Q: How can a small helical binder grip a site where greasy side chains, exposed backbone and charged loops lie side by side? That is the problem posed by this GIY-YIG nuclease family protein from Pseudomonas.

Target: MKFYRFDPQKLVMPVMHDVQVDSDLVGLILQARPKDCIVLAGWDARAQIGNVSAFGIVMTVDQASGRAKILWRETDITLRPSSSGRRYWEQTKHWFAFAPDVVNRYGLPDLHAEYFPDIAGFDIPVPPPPVRSVSQPSSSPTGGYVYVIRSKLGFKIGKTIHLKARTRLFEVKLPFPISLEHYAWFDDYTYAERSLHLAYQAKRLEGEWFDLDASDLKQIKTLGKSVPVAGL

Starting minibinder: SEEIEFFLESDILSEEDKKFLRRLIREYSKKHGSPEKIEKMESNLAEKIDLAFFFGVSVKFALKRGMKQIREEE

Here is the predicted structure of the unmutated complex.
Amino acid sequence: MKFYRFDPQKLVMPVMHDVQVDSDLVGLILQARPKDCIVLAGWDARAQIGNVSAFGIVMTVDQASGRAKILWRETDITLRPSSSGRRYWEQTKHWFAFAPDVVNRYGLPDLHAEYFPDIAGFDIPVPPPPVRSVSQPSSSPTGGYVYVIRSKLGFKIGKTIHLKARTRLFEVKLPFPISLEHYAWFDDYTYAERSLHLAYQAKRLEGEWFDLDASDLKQIKTLGKSVPVAGL
Amino acid sequence: SEEIEFFLESDILSEEDKKFLRRLIREYSKKHGSPEKIEKMESNLAEKIDLAFFFGVSVKFALKRGMKQIREEE
Repeated sequence: MKFYRFDPQKLVMPVMHDVQVDSDLVGLILQARPKDCIVLAGWDARAQIGNVSAFGIVMTVDQASGRAKILWRETDITLRPSSSGRRYWEQTKHWFAFAPDVVNRYGLPDLHAEYFPDIAGFDIPVPPPPVRSVSQPSSSPTGGYVYVIRSKLGFKIGKTIHLKARTRLFEVKLPFPISLEHYAWFDDYTYAERSLHLAYQAKRLEGEWFDLDASDLKQIKTLGKSVPVAGL
Repeated sequence: SEEIEFFLESDILSEEDKKFLRRLIREYSKKHGSPEKIEKMESNLAEKIDLAFFFGVSVKFALKRGMKQIREEE
């Protein structure tokens, strides 16, 4: 299994299964095999980190069109490269293959197995069911954002202290529409998320997903503190 | 659609989920004989399977959401 970094801001194809980058500089997608993993990661030059927004499992590669069918799984992973590794992230190239020693140093195989557990008869994972968390009071309150994601599955109510890094993928041209519906700051964001999950329990669909209506969204948008995040 | 055939012929979906998907398509095709409506329904369901994998939710849940949207648009 090989791992390839792709820059999420350079995905130009809106169709789910098609990845096309600057083909004049790039032969790796045409060399990718089924089971190889795309590490969809943006470079934060200020923090000197790679923000991994998704893993993509390569399903097929069409040599004639230069297209690949990819199954995406959202992630929240930070990669901190060595000083020599940073040159690959800072170069104008939009993608590169990770060397085997780098793959092991980042623990990418273990992370991949965490997001893509066992696949019967074919090394392409079925996503695990979302772990249902029991909301509990924080023993040490932490300030952070509660956010609402809109998709065709419904509305997800989640929490993060790194909102921009968490939602960057949703602003990229993925083959399915997702958007940031709302966010707000809370002094105890774990308690706030728990309280919202409990308040809307009757509308729960699966995991952290809810069948919210316009009135519900209007009510949620009155909660917390408006603390804007640059670029959102 | 080519995407639905891909999912049905691959090991990506469990046999239980494949059976459920086949049932949904069969029942919709009996009720709606239009090839254009069937193709649109299959495209909608394929999108829901992709979203299920993306967010790590069950394929069955996503397919049920897809069918609800299709019925509401009709």

A: It has to cover the nonpolar patches while leaving polar groups with partners or with water. Every structure and effect here is computed by a model, and none is confirmed by experiment. Each mutant is compared with the parent, the best design up to that point.

Q: What does I12M do, in the loop after the binder's first helix?

A: It underperforms in silico. Ile12 rests on the target's Met59, and methionine also reaches Leu71. Binder Ser14 gains a backbone hydrogen bond to target Gly121, but binder Asp17 and Lys48 now lie near the like charges of target Asp123 and Lys152. That repulsion may outweigh the gains.

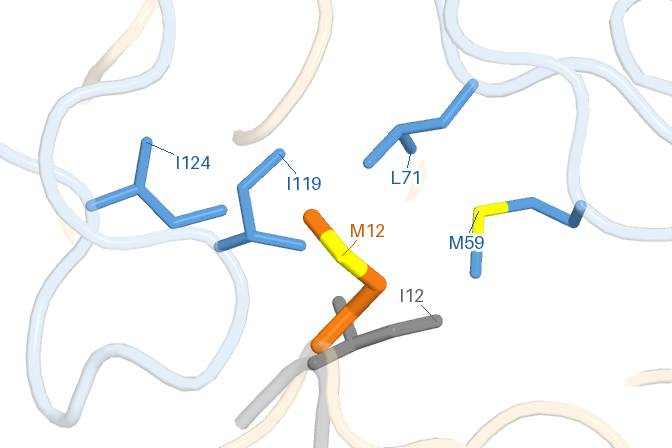
I12M near target Met59 and Leu71, with the old side chain gray, the new one orange and target residues blue. Each close-up shows one of several predicted models, with close polar atoms joined by dashes; only those that persist from model to model count as bonds in the text.

Q: And D11Q, next door?

A: The predicted effect is neutral. Asp11 lies against target Phe122, whereas glutamine only grazes Phe122 and Ala120. Neither the charge nor that contact seems to matter much.

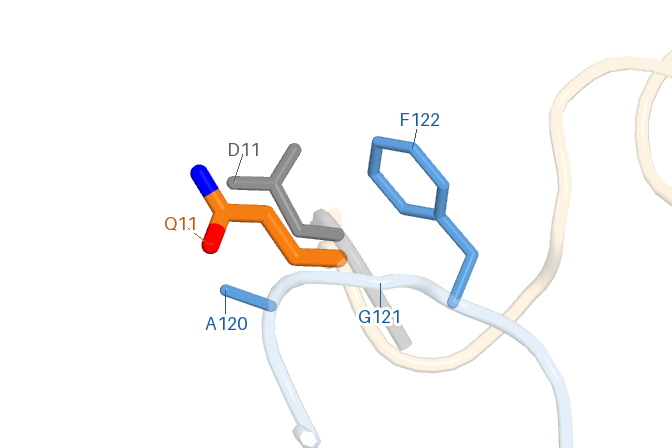
D11Q beside target Ala120, Gly121 and Phe122.

Q: What about K48F, in the third helix?

A: This mutant outperforms in silico and becomes the parent. Lys48 sits against the target's Lys152, putting positive charges together. Phenylalanine keeps that contact and adds Leu153. The benefit could come from the new packing or simply from removing the charge.

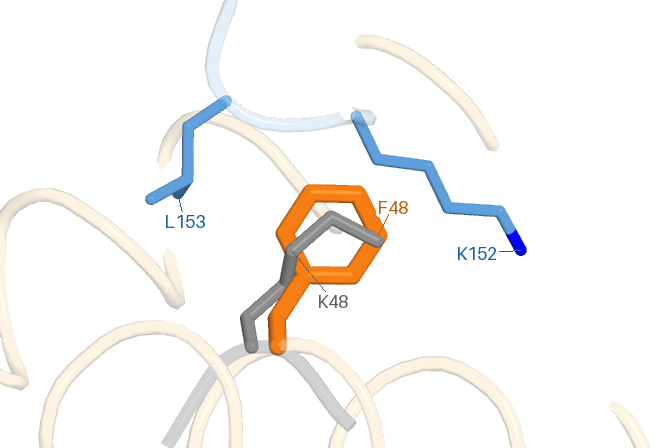
K48F with target Lys152 and Leu153.

Q: Further along that helix, how does F54Q fare?

A: The predicted effect is strongly negative. Phe54 nestles among target Trp72, Arg73, Glu74, Leu169, Leu174, Phe176 and Ile178, while its backbone hydrogen-bonds to those of Trp72 and Glu74. With glutamine, the model cannot place the binder reliably, so the new contacts are unknown. A polar amide is presumably a poor replacement for a ring in this largely nonpolar pocket.

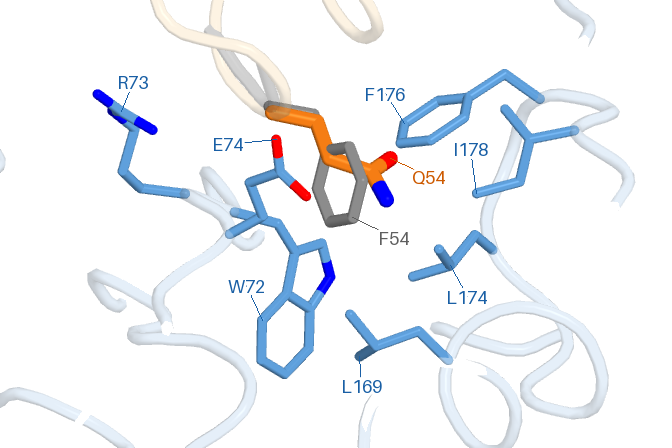
F54Q laid onto the parent's pose, among target Trp72, Leu169, Leu174 and Phe176.

Q: What happens with L51M?

A: It outperforms the parent in silico and is carried forward. Leu51 contacts target Leu153, Phe176 and Ile178; methionine keeps Leu153 and Phe176 but trades Ile178 for Lys152. Binder Phe54 also leaves Ile178, and binder Glu3 meets target His17. A flexible, unbranched chain may fit better between these target loops.

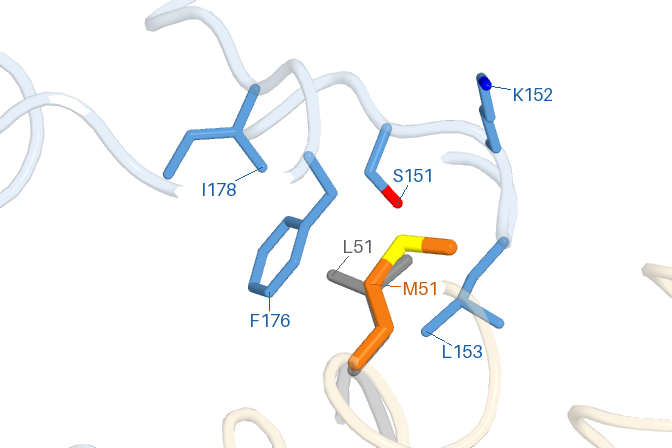
L51M among target Lys152, Leu153, Phe176 and Ile178.

Q: Back in the binder's first loop, what does D11N give?

A: No appreciable change in silico. In this parent, Asp11 only brushes target Ala120 and Phe122. Asparagine settles against Ala120, apparently too marginal a contact to count.

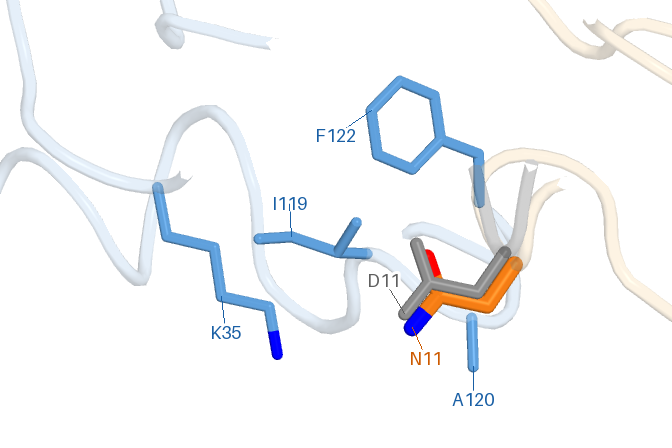
D11N near target Ala120 and Phe122.

Q: How about a larger ring with F48W?

A: The predicted effect is negative. Tryptophan touches target Lys152 and Leu153 just as phenylalanine does. Binder Val57 gains contact with Leu153, but binder Arg65 loses its hydrogen bond to that residue's backbone. The bulkier ring may crowd this loop without finding anything new to cover.

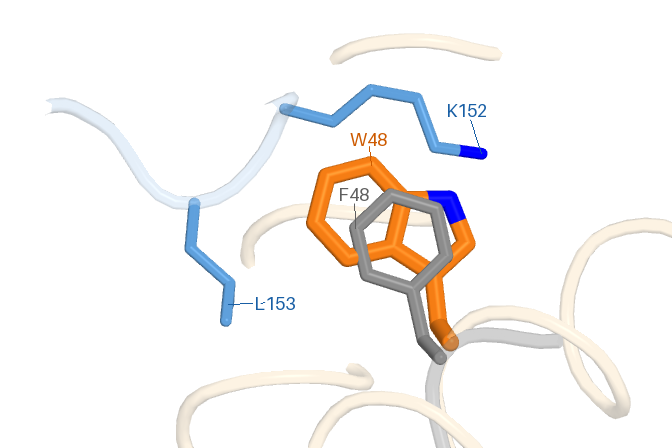
F48W against target Lys152 and Leu153.

Q: What does the neighbouring substitution E47A do?

A: The mutant is level with the parent in silico. Glu47 forms a salt bridge with target Lys152 and leans on Phe176; alanine gives up both and touches Pro175. Nearby contacts shift too, with binder Met51 exchanging Lys152 and Leu153 for Pro175. The salt bridge appears dispensable, perhaps because water competes for it.

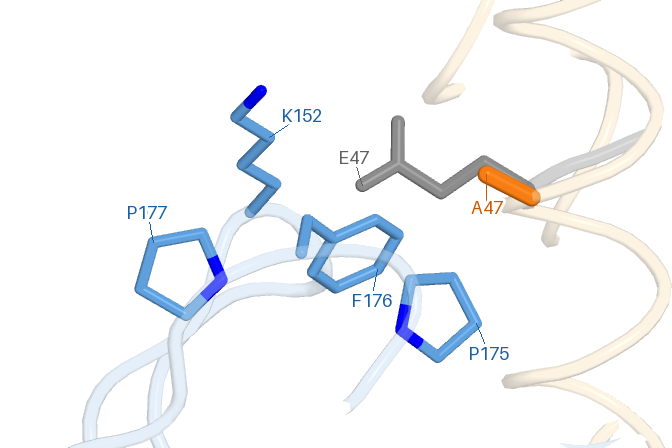
E47A with target Lys152, Pro175 and Phe176.

Q: And E47L?

A: Its predicted effect is neutral as well. Leucine cannot form the salt bridge, but it retains target Phe176 and adds Pro175, while binder Met51 loses Lys152. Charged, small and greasy side chains all serve about equally here, and Glu47 stays.

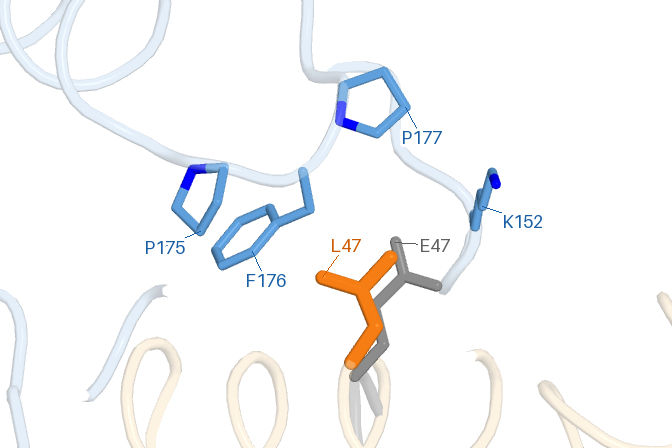
E47L with target Lys152, Pro175 and Phe176.

Q: What comes of S58K, in the loop before the fourth helix?

A: It makes little difference in silico. Ser58 hydrogen-bonds to target Glu206 through both backbone and side chain. Lysine replaces those bonds with packing against Glu206 and Val126, and binder Val57 also meets Glu206. No salt bridge appears despite the opposite charges, so the exchange may simply be even.

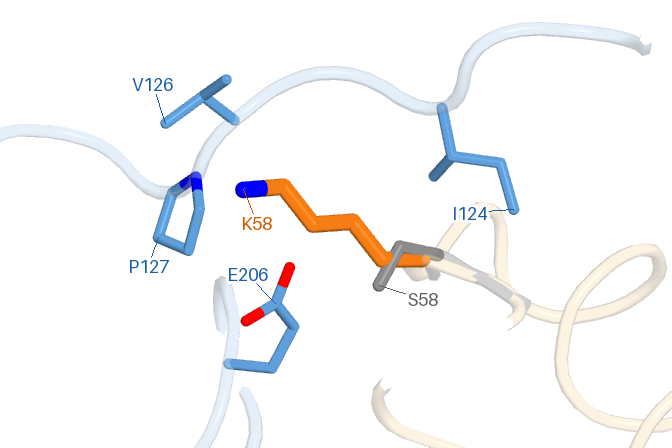
S58K near target Val126 and Glu206.

Q: Does adding a hydroxyl with F53Y matter?

A: The predicted effect is negligible. Either ring lies on target Leu71, and the hydroxyl finds no hydrogen-bond partner on the target.

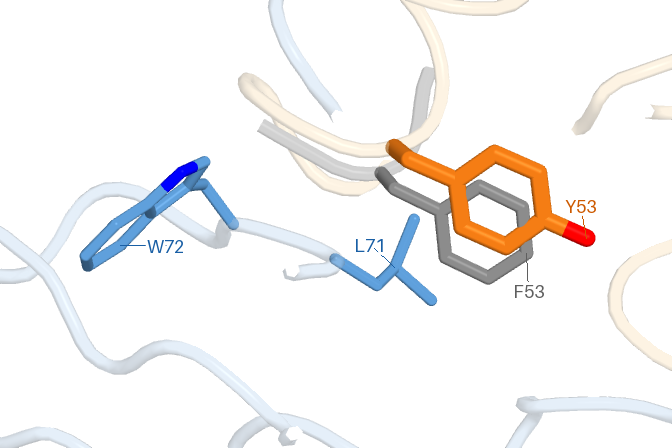
F53Y beside target Leu71 and Trp72.

Q: What about a ring in the first loop, with I12Y?

A: It matches the parent in silico. Ile12 here contacts target Met59 and Ile119. Tyrosine adds Leu71 and Phe122, and binder Phe53 gains a backbone hydrogen bond to target Arg73. The contacts don't explain why these additions bring no benefit.

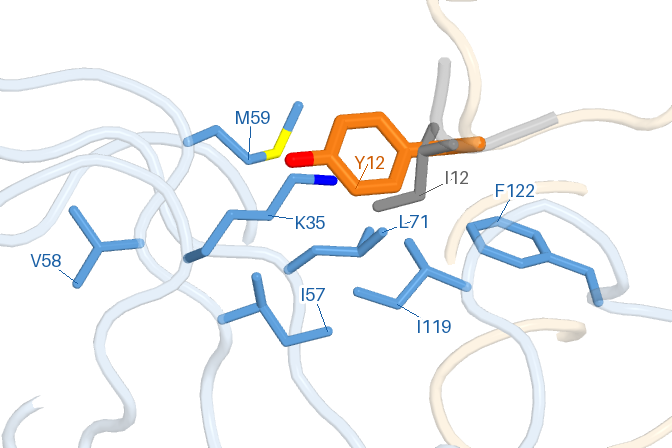
I12Y among target Met59, Leu71, Ile119 and Phe122.

Q: How does F54V compare?

A: It underperforms by a wide margin in silico. Valine preserves the backbone hydrogen bonds to target Trp72 and Glu74 and still touches Phe176, but loses the ring's packing against Met16, Trp72, Glu74 and Leu169. Taken with the glutamine mutant, this suggests that the pocket needs a side chain both large and nonpolar, and that backbone pairing alone is insufficient.

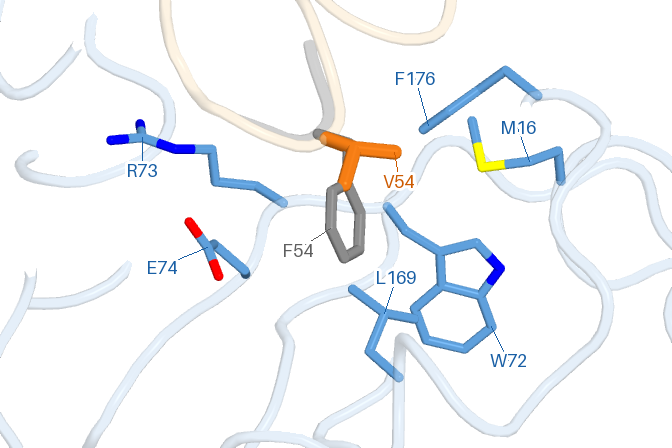
F54V among target Met16, Trp72, Glu74, Leu169 and Phe176.

Q: What if a side chain goes altogether, as in D11G?

A: The predicted effect is neutral. Aspartate's faint contact with target Ala120 and Phe122 gives way to no lasting contact at all. Like the amide substitutions, this implies that position 11 contributes little.

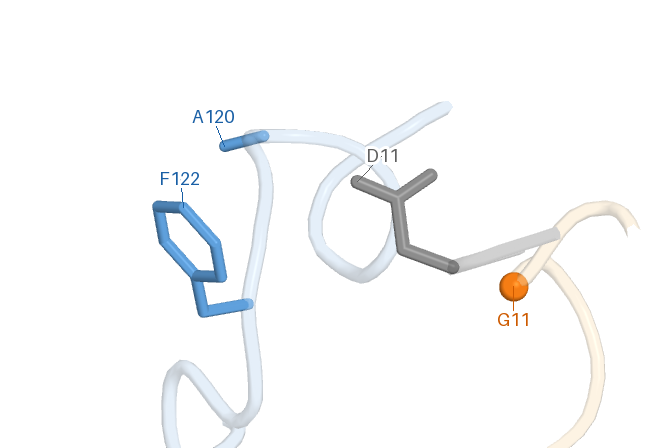
D11G near target Ala120 and Phe122.

Q: In the fourth helix, what does R65I do?

A: It ties with the parent in silico. Arg65 lies against target Leu153 and hydrogen-bonds to its backbone, while isoleucine only skims Lys152 and Leu153. Binder Gln69 picks up a hydrogen bond to the Lys152 backbone, which may compensate.

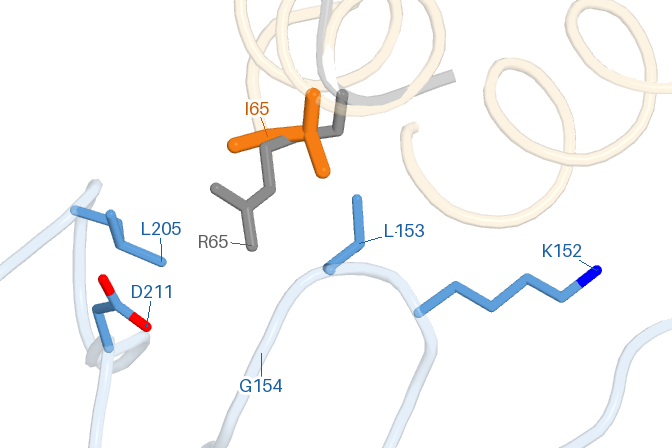
R65I near target Lys152, Leu153 and Gly154.

Q: And F48A?

A: The predicted effect is positive, and this mutant becomes the parent. Alanine gives up the ring's packing on target Lys152 and Leu153, keeping just a light touch on Lys152. Binder Asn44 now hydrogen-bonds to Lys152 through backbone and side chain, and binder Phe55 reaches target Lys156, although Arg65 loses its bond to Leu153. A small residue may let the helix seat better. If so, phenylalanine's earlier advantage probably owed more to removing lysine's charge than to adding a ring.

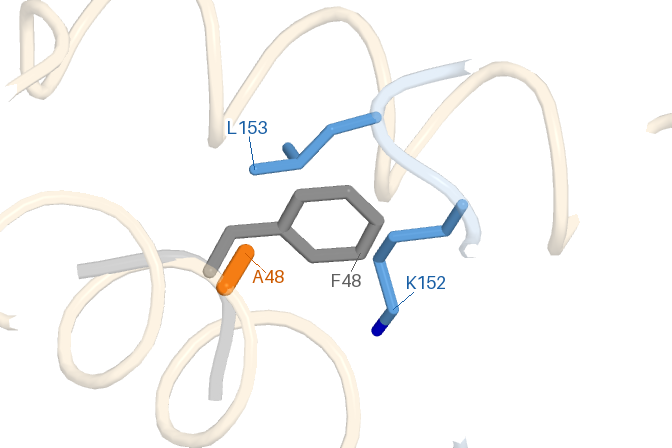
F48A beside target Lys152 and Leu153.

Q: What does A48H do?

A: It underperforms in silico. Histidine makes fuller contact with target Lys152, binder Asp50 meets target Pro175, and Arg65 regains its bond to Leu153. However, Asn44 loses its hydrogen bonds to Lys152, and Glu3 leaves target His17. A ring here plausibly obstructs Asn44's approach, so Ala48 stays.

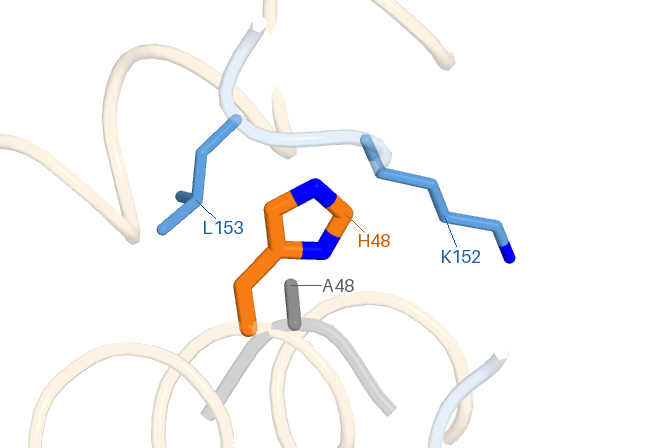
A48H beside target Lys152 and Leu153.

Q: Which design comes out best overall?

A: The one carrying K48A/L51M. It far outperforms the starting design in silico, and its interface is modelled with confidence.

Final design: SEEIEFFLESDILSEEDKKFLRRLIREYSKKHGSPEKIEKMESNLAEAIDMAFFFGVSVKFALKRGMKQIREEE

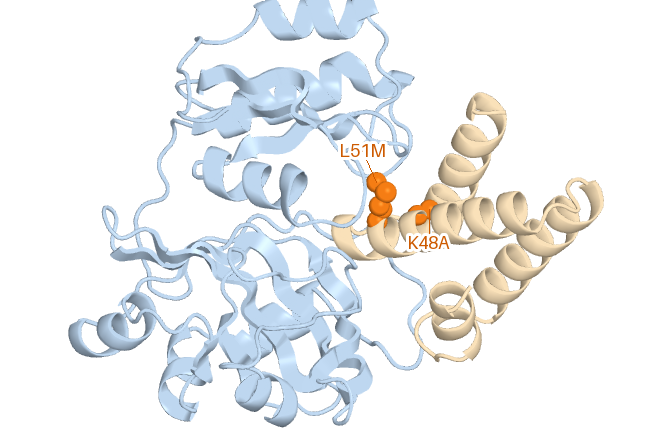
The final complex, with the target pale blue, the binder pale orange and the side chains that differ from the start as orange spheres.

Q: What, then, does this target want from a binder?

A: Above all, the predictions favor a large nonpolar ring at binder position 54, filling the pocket around target Trp72, Leu169 and Phe176 while its backbone pairs with Trp72 and Glu74. Beside the target's Lys152 and Leu153, they favor flexible methionine at 51 and small, uncharged alanine at 48, which appears to leave room for Asn44 to hydrogen-bond. Binder Phe55, against target Ile149, Phe176 and Trp209, and binder Phe61, against Leu153 and Leu205, extend the modelled interface, though neither is varied here.

Positions 11, 47, 53, 58 and 65 tolerate the substitutions tried without gain, and position 12 accepts tyrosine. The predictions argue against a small or polar residue at 54, lysine or a bulky ring at 48, and methionine at 12.